# Minibinder variants against a Bacteroides N-acetylmuramoyl-L-alanine amidase

Target sequence: MLLERVVKYLVIHCSAAHYGDAATPVYHFYIARDGHVRQRLPLSVQGCHAKGFDRCSVGICYEGGADSDGNPSDTRTLYQRYALHDLVNSLLQVFPEAKVVGHNRLQSYDRINRCPCFDVNTLFQ

Starting binder sequence: GPVLTPEEQERAEPELREKARALARVVLEKDPALVVPALLLIGAAVRALQGIERIPREEYRRLKRRARAFLAEAERRRRARARQ

Predicted structure:
Amino acid sequence: MLLERVVKYLVIHCSAAHYGDAATPVYHFYIARDGHVRQRLPLSVQGCHAKGFDRCSVGICYEGGADSDGNPSDTRTLYQRYALHDLVNSLLQVFPEAKVVGHNRLQSYDRINRCPCFDVNTLFQ
Amino acid sequence: GPVLTPEEQERAEPELREKARALARVVLEKDPALVVPALLLIGAAVRALQGIERIPREEYRRLKRRARAFLAEAERRRRARARQ
Repeated sequence: MLLERVVKYLVIHCSAAHYGDAATPVYHFYIARDGHVRQRLPLSVQGCHAKGFDRCSVGICYEGGADSDGNPSDTRTLYQRYALHDLVNSLLQVFPEAKVVGHNRLQSYDRINRCPCFDVNTLFQ
Repeated sequence: GPVLTPEEQERAEPELREKARALARVVLEKDPALVVPALLLIGAAVRALQGIERIPREEYRRLKRRARAFLAEAERRRRARARQ
């Protein structure tokens, strides 16, 4: 058996969406502003990043998502754009049936520019 | 640098896809030391297939060497796990 849970979603986050939260979300992958990819959880382990979807997803977060005034913004560095593109497309080779979604599409956030503050469909190009 | 000929390109594309699949199986084996490096190598292979009309010859050779070496290391680690 390759994994103990079924991965249906790759959920893309920005770290600024959780500013001020009492509990820090737990993602599988975190991408620093320099593009460094850090694994925070094994793929077999459920994260804590998308209520109602944690069991069936992989959580991927980039550091950023707010401008200097604190407003939601696509602050991805060039390094982060490359890292996200490569990581997401690599995970789709591992989980070919998974859907790539922004956090805001799963938890009824009202604005598409809120978490992760960019159109995740651009990661397929 | 010289690029692959059209005939070489036709052979290289399925070979890189095969390597990406083998690396994906390594990701699923749950060795924490290998997951991120395997994913990054898969990403390099996929980018070569998507973003270059014809792959530079030296890049193709380098990707093949890196994939082969990585899969050999994954096998050594798998064997070490089985002895425990």

The target is an N-acetylmuramoyl-L-alanine amidase, or possibly one domain of it, from an unclassified Bacteroides. The site centers on a hydrophobic patch formed by target Phe29, Leu87, Leu91, Val94 and Phe95. Beside it lie the target's polar helix residues Asp86, Ser90 and Gln93, a strand carrying Val37 and Gln39, and a loop carrying Leu43 and Ser44.

The 84-residue binder meets this surface with its first two helices and the loop between them. Each variant is built on and compared with the incumbent, the best design so far. All structures and outcomes here are computed, so they are plausible predictions that no measurement has checked.

1. Problem: How does K30F/I42R compare with the starting design? Solution: The pair is expected to hurt. In the start, binder Lys30 lies in the loop against target Ser44, and Ile42 in the binder's second helix rests on target Ser90 and Gln93. The variant cannot be placed reliably on the target, so its contacts are unknown and the blame cannot be divided. The start remains the incumbent.

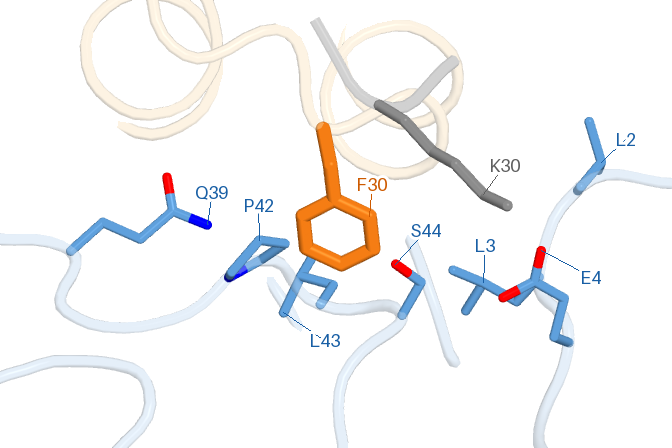
K30F is laid onto the earlier design's pose near target Leu3, Leu43 and Ser44, with the old side chain gray, the new one orange and target residues blue. Each close-up shows one of several predicted models, with close polar atoms joined by dashes; the text counts only contacts that most of the models share.

2. Problem: What does V46E do in the binder's second helix? Solution: The predicted effect is negative. Binder Val46 leans on target Gln93, and no dependable pose emerges with glutamate in its place. A charged group may be a poor substitute for this small nonpolar contact, and valine stays.

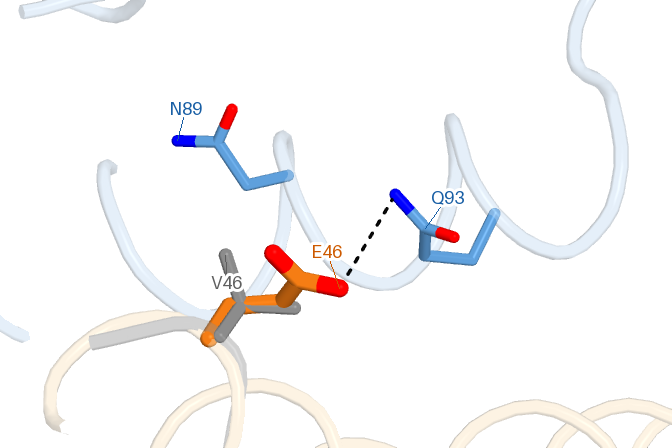
V46E is shown with target Asn89 and Gln93.

3. Problem: How does K30Q fare in the binder's loop? Solution: This variant is predicted to bind far better. Where lysine touched target Ser44, glutamine settles against target Leu43 and forms a hydrogen bond to its backbone. A neutral amide probably suits the exposed backbone of this loop better than a long, flexible, charged side chain. K30Q joins the incumbent.

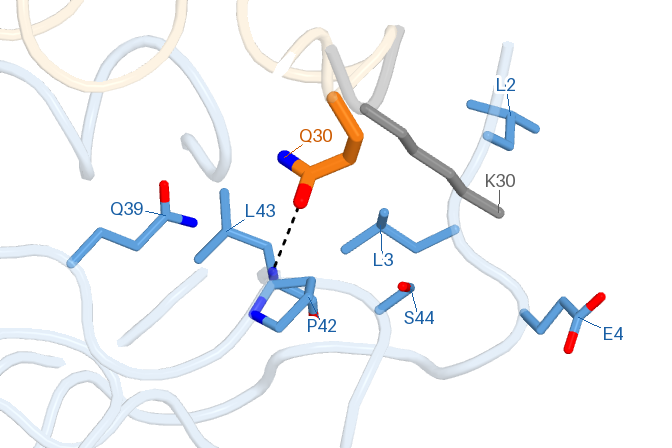
K30Q appears beside target Pro42, Leu43 and Ser44.

4. Problem: What follows from L39Y in the second helix? Solution: The mutation is predicted to be severely damaging. Binder Leu39 nestles among target Phe29, Leu87, Ser90 and Leu91, with a backbone hydrogen bond to Ser90. With tyrosine, the model finds no convincing arrangement of the complex. The larger ring and its hydroxyl likely fit poorly in this mostly hydrophobic pocket, and leucine is retained.

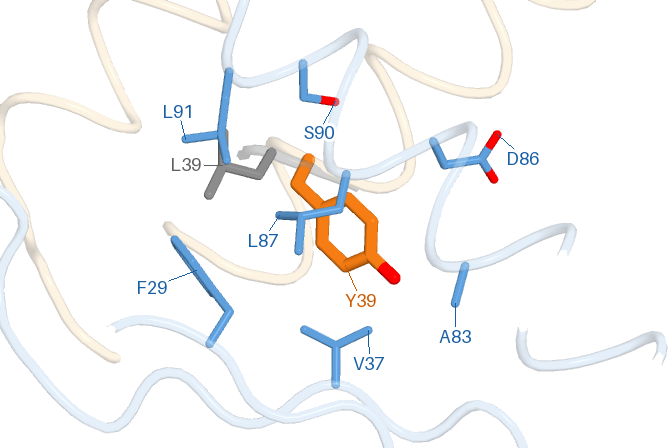
L39Y is drawn among target Phe29, Leu87, Ser90 and Leu91.

5. Problem: What is the effect of A45I/I52D? Solution: Together the mutations are computed to be favorable. Neither binder position 45, in the second helix, nor 52, in the following loop, has a lasting contact with the target before or after. Contacts therefore do not explain the gain, and neither mutation can be credited alone. Both are carried forward.

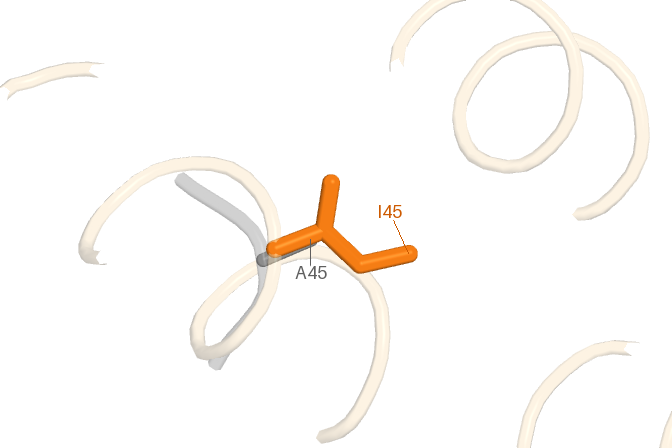
A45I is shown with no target residue close enough to draw.

6. Problem: How does the second helix respond to G43R/R47K? Solution: The predicted effect is strongly negative. Binder Gly43 only grazes target Asp86 and Ser90, while binder Arg47 forms a salt bridge with that aspartate. The new Arg43 takes over the bridge, touches target Asn89 and hydrogen-bonds to target His85. However, binder Lys47 scarcely reaches the aspartate, and binder Leu39 loses target Leu87. The new polar contacts may come at the expense of central packing, though the two mutations are not separated. Neither is kept.

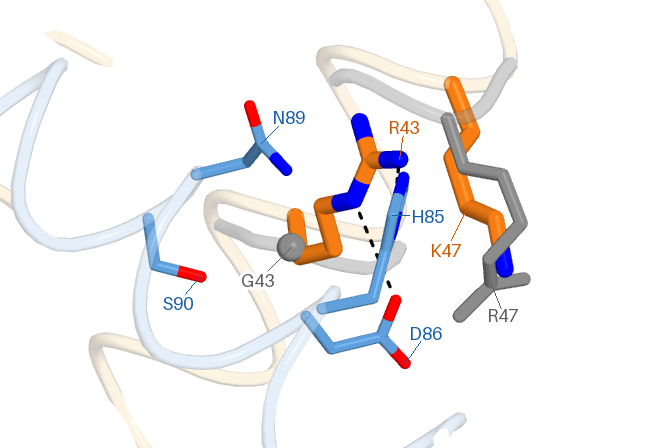
G43R/R47K is shown with target His85, Asp86, Asn89 and Ser90.

7. Problem: Where does L28S/Q30W stand against the incumbent? Solution: It is predicted to bind far worse. Leu28, in the binder's first helix, contacts target Met1, Leu3, Val94 and Phe95, whereas serine merely brushes Val94. Binder Trp30 lies against target Leu3, Leu43 and Ser44 but lacks glutamine's hydrogen bond to the Leu43 backbone. Lost hydrophobic contact and the missing bond could each contribute, and the incumbent stands.

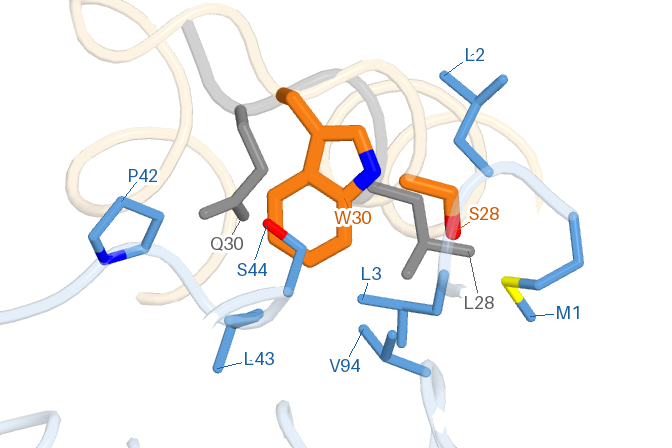
L28S/Q30W appears with target Met1, Leu3, Leu43, Ser44 and Val94.

8. Problem: What does E10V do in the first helix? Solution: It is predicted to be tolerated, with essentially no change. Neither glutamate nor valine at this binder position engages the target steadily, which fits the neutral result. The incumbent keeps Glu10.

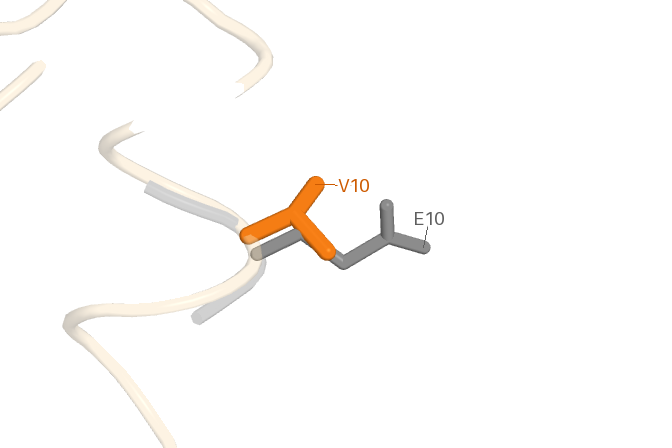
E10V is pictured without target residues, as none is near enough.

9. Problem: How does L39I, an exchange of isomers, turn out? Solution: It is computed to be highly unfavorable. Binder Ile39 preserves the contacts with target Phe29, Leu87 and Ser90, along with the backbone hydrogen bond, but no longer reaches target Leu91. Binder Leu28 also loses target Met1. Isoleucine branches closer to the backbone, so this result and the tyrosine variant suggest a pocket sensitive to shape as well as hydrophobicity. Leucine stays.

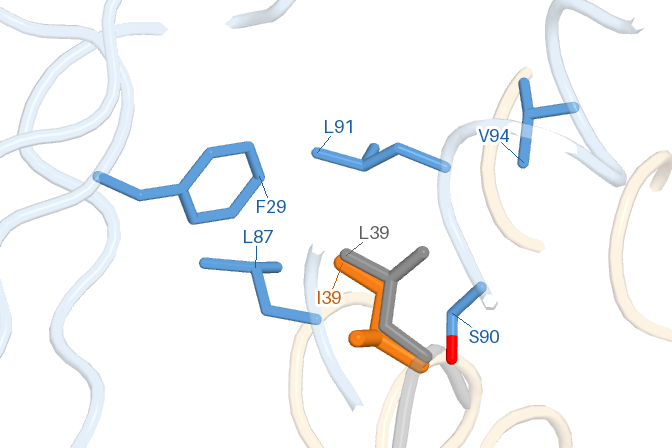
L39I is shown among target Phe29, Leu87, Ser90, Leu91 and Val94.

10. Problem: What happens with V27E/I42V, one mutation in each interface helix? Solution: The pair is expected to hurt badly. The binder shifts on the target, with position 27 trading target Val94 for Pro42 and position 42 trading target Ser90 and Gln93 for Val94. Binder Ala24 also loses target Val94, and binder Leu28 loses target Met1 and Leu3. Either a charge beside the hydrophobic patch or a shorter side chain at 42 could drive the movement. Both mutations are dropped.

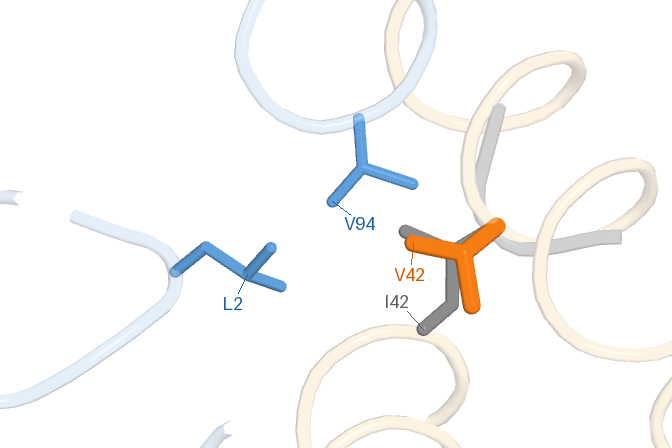
I42V is shown near target Leu2 and Val94, with the old binder laid onto the new pose.

11. Problem: What does I42R do by itself? Solution: Its predicted effect is large and negative. Binder Ile42 sits against target Ser90 and Gln93, and the arginine variant has no trustworthy pose. Although those target residues are polar, they seem to offer a close packing surface that suits a compact hydrophobic side chain better than a long charged one. Isoleucine remains.

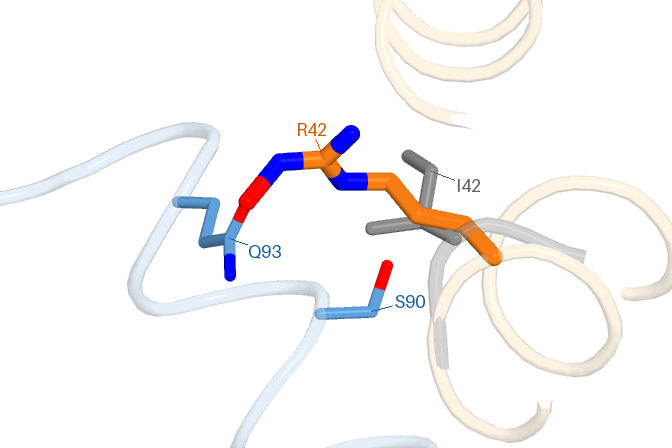
I42R is drawn beside target Ser90 and Gln93.

12. Problem: How does the binder's loop take Q30I? Solution: The variant is predicted to bind much worse. Binder Gln30 touches target Pro42 and Leu43 and hydrogen-bonds to the Leu43 backbone. Isoleucine instead meets target Leu3 and Ser44, while binder Leu28 loses target Met1. As with the tryptophan-containing variant, nonpolar contact apparently cannot make up for the amide's hydrogen bond. Glutamine is kept.

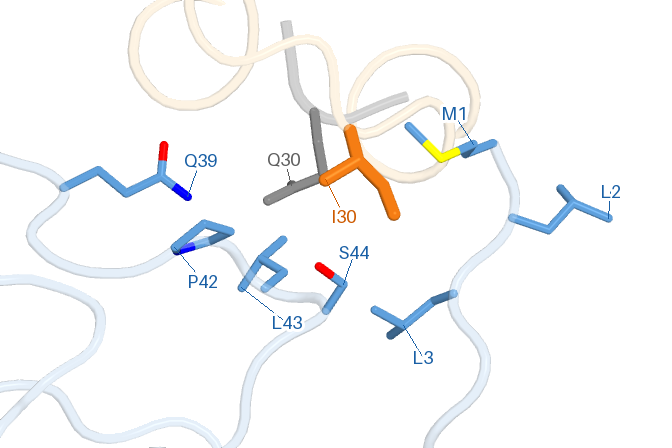
Q30I appears with target Leu3, Pro42, Leu43 and Ser44.

13. Problem: What comes of V36L in the second helix? Solution: The mutation is expected to help. Binder Val36 contacts target Val37 and Gln39, whereas leucine contacts target Val37 and Phe29. Farther along the helix, binder Arg47 gains contact with target Tyr82, and binder Arg47 and Gln50 both hydrogen-bond to target His85. In exchange, binder Leu28 loses target Met1 and binder Val35 loosens from target Gln39. Leucine's longer reach toward the aromatic ring may seat the whole helix better. V36L enters the incumbent.

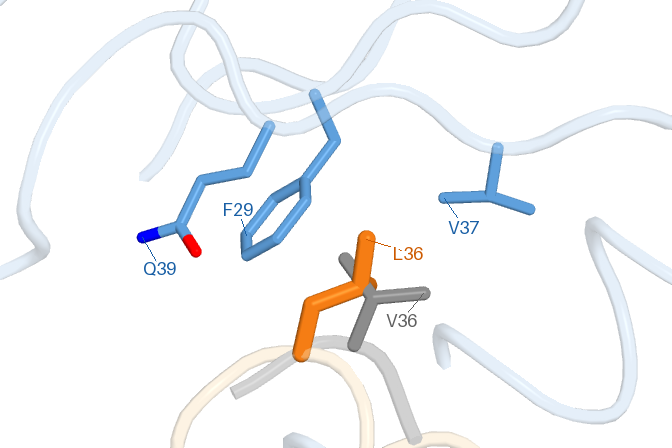
V36L is shown with target Phe29, Val37 and Gln39.

14. Problem: How does the same exchange fare next door, as V35L? Solution: Here it is computed to be unfavorable. Binder Val35 only skims target Gln39 and Leu43. Leucine makes fuller contact, with target Phe29 and Leu43, but binder Leu39 loses target Leu87. The added bulk may ease the central leucine out of position, and valine is retained.

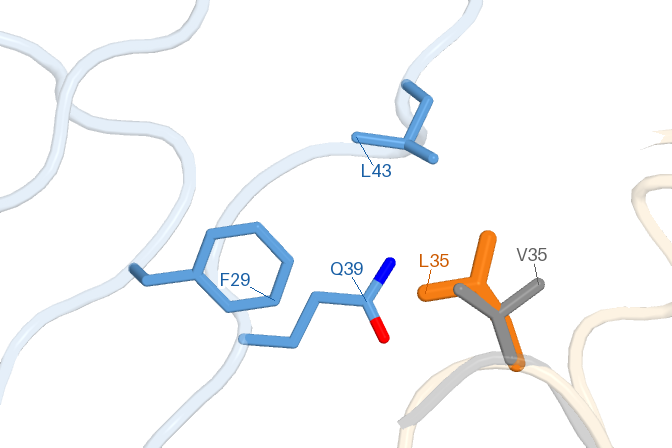
V35L is drawn near target Phe29, Gln39 and Leu43.

15. Problem: What does the charge reversal R66E do in the third helix? Solution: The predicted effect is neutral. Binder position 66 has no persistent target contact with either charge. The hydrogen bond from binder Arg47 to target His85 disappears without evident cost, suggesting that it is dispensable. The incumbent is unchanged.

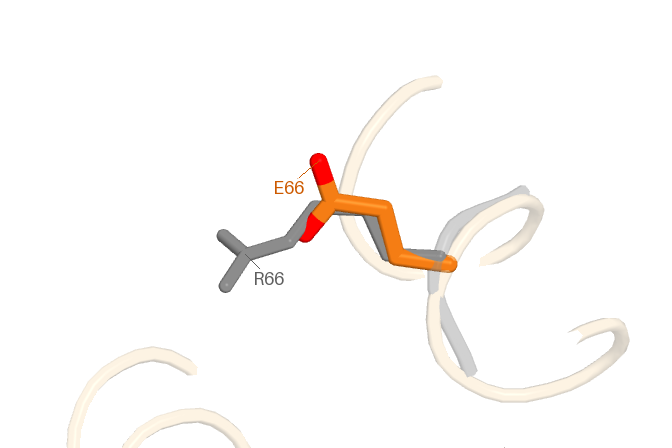
R66E is shown with no target residue within drawing range.

16. Problem: How does L28F/I42R compare with the incumbent? Solution: The combination is predicted to be very damaging. In the incumbent, binder Leu28 touches target Val94, and binder Ile42 touches target Ser90 and Gln93. The variant's placement is too uncertain to assign new contacts. I42R was strongly unfavorable alone and could account for the result, so this pair says little about phenylalanine. Neither mutation is adopted.

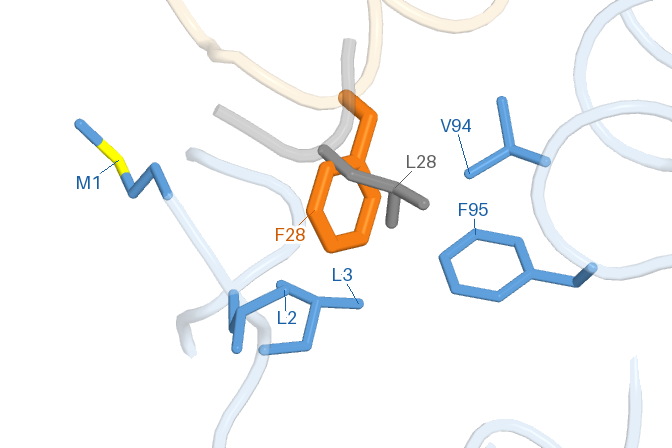
L28F is pictured with target Met1, Leu3, Val94 and Phe95.

17. Problem: What is the effect of A24G in the first helix? Solution: This variant is predicted to bind about as well as the incumbent. Removing the methyl group leaves only a glancing contact with target Val94, while binder Leu28 gains a hydrogen bond from backbone to backbone with target Leu3. The two changes may offset each other. Alanine stays.

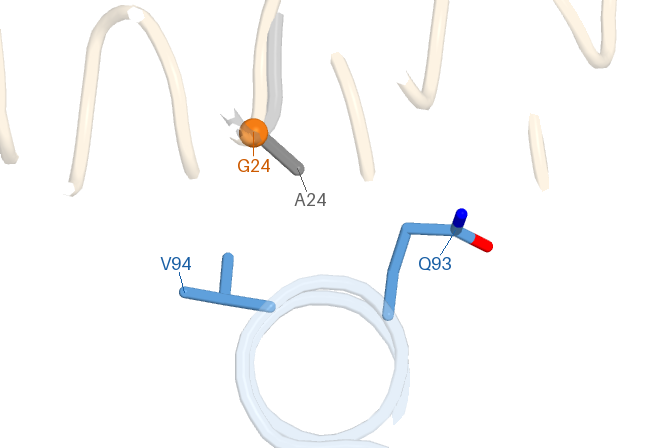
A24G appears beside target Gln93 and Val94.

18. Problem: What does L28F do alone? Solution: It is expected to hurt. Phenylalanine rests on target Val94, as leucine does, but binder Gln30 loses its hydrogen bond to the target backbone, which in the incumbent is made at Ser44. The ring gains no new partner and may disturb the neighboring binder loop. Leucine is retained.

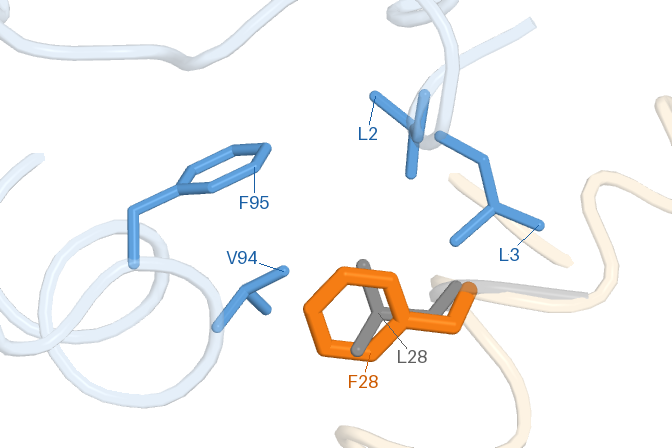
L28F is shown near target Leu2, Leu3, Val94 and Phe95.

The best design overall carries K30Q/V36L/A45I/I52D. It is predicted to bind far better than the start, and its interface is modelled with confidence.

Final binder sequence: GPVLTPEEQERAEPELREKARALARVVLEQDPALVLPALLLIGAIVRALQGDERIPREEYRRLKRRARAFLAEAERRRRARARQ

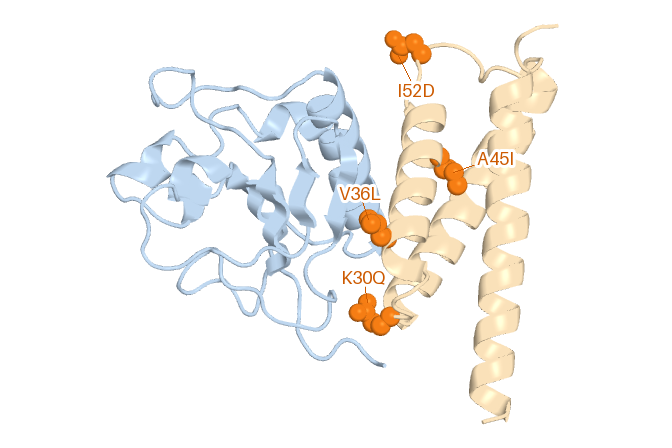
The whole final complex is shown with the target pale blue, the binder pale orange and the side chains that differ from the start as orange spheres.

Against this target, the predictions favor a helix anchored by binder Leu39 among target Phe29, Leu87, Ser90 and Leu91, supported by binder Leu36 on target Phe29 and Val37. Compact hydrophobic side chains suit the flanks: binder Ile42 and Val46 beside target Gln93, and binder Val27 and Leu28 over target Val94. The favored polar contacts come from binder Gln30, whose amide bonds to the target backbone at Leu43 or Ser44, and binder Arg47, which pairs with target Asp86. The evidence for binder Val27 and Arg47 comes only from paired mutations, as does the benefit of A45I/I52D away from the interface.

The predictions argue against arginine at binder position 42, glutamate at 46, a hydrophobic replacement at 30, tyrosine or isoleucine at 39, and extra bulk at 28 or 35. Binder positions 10, 24 and 66 accept the mutations tried. Added contacts appear worthwhile when they leave the central leucine fully seated and the loop's hydrogen bond intact.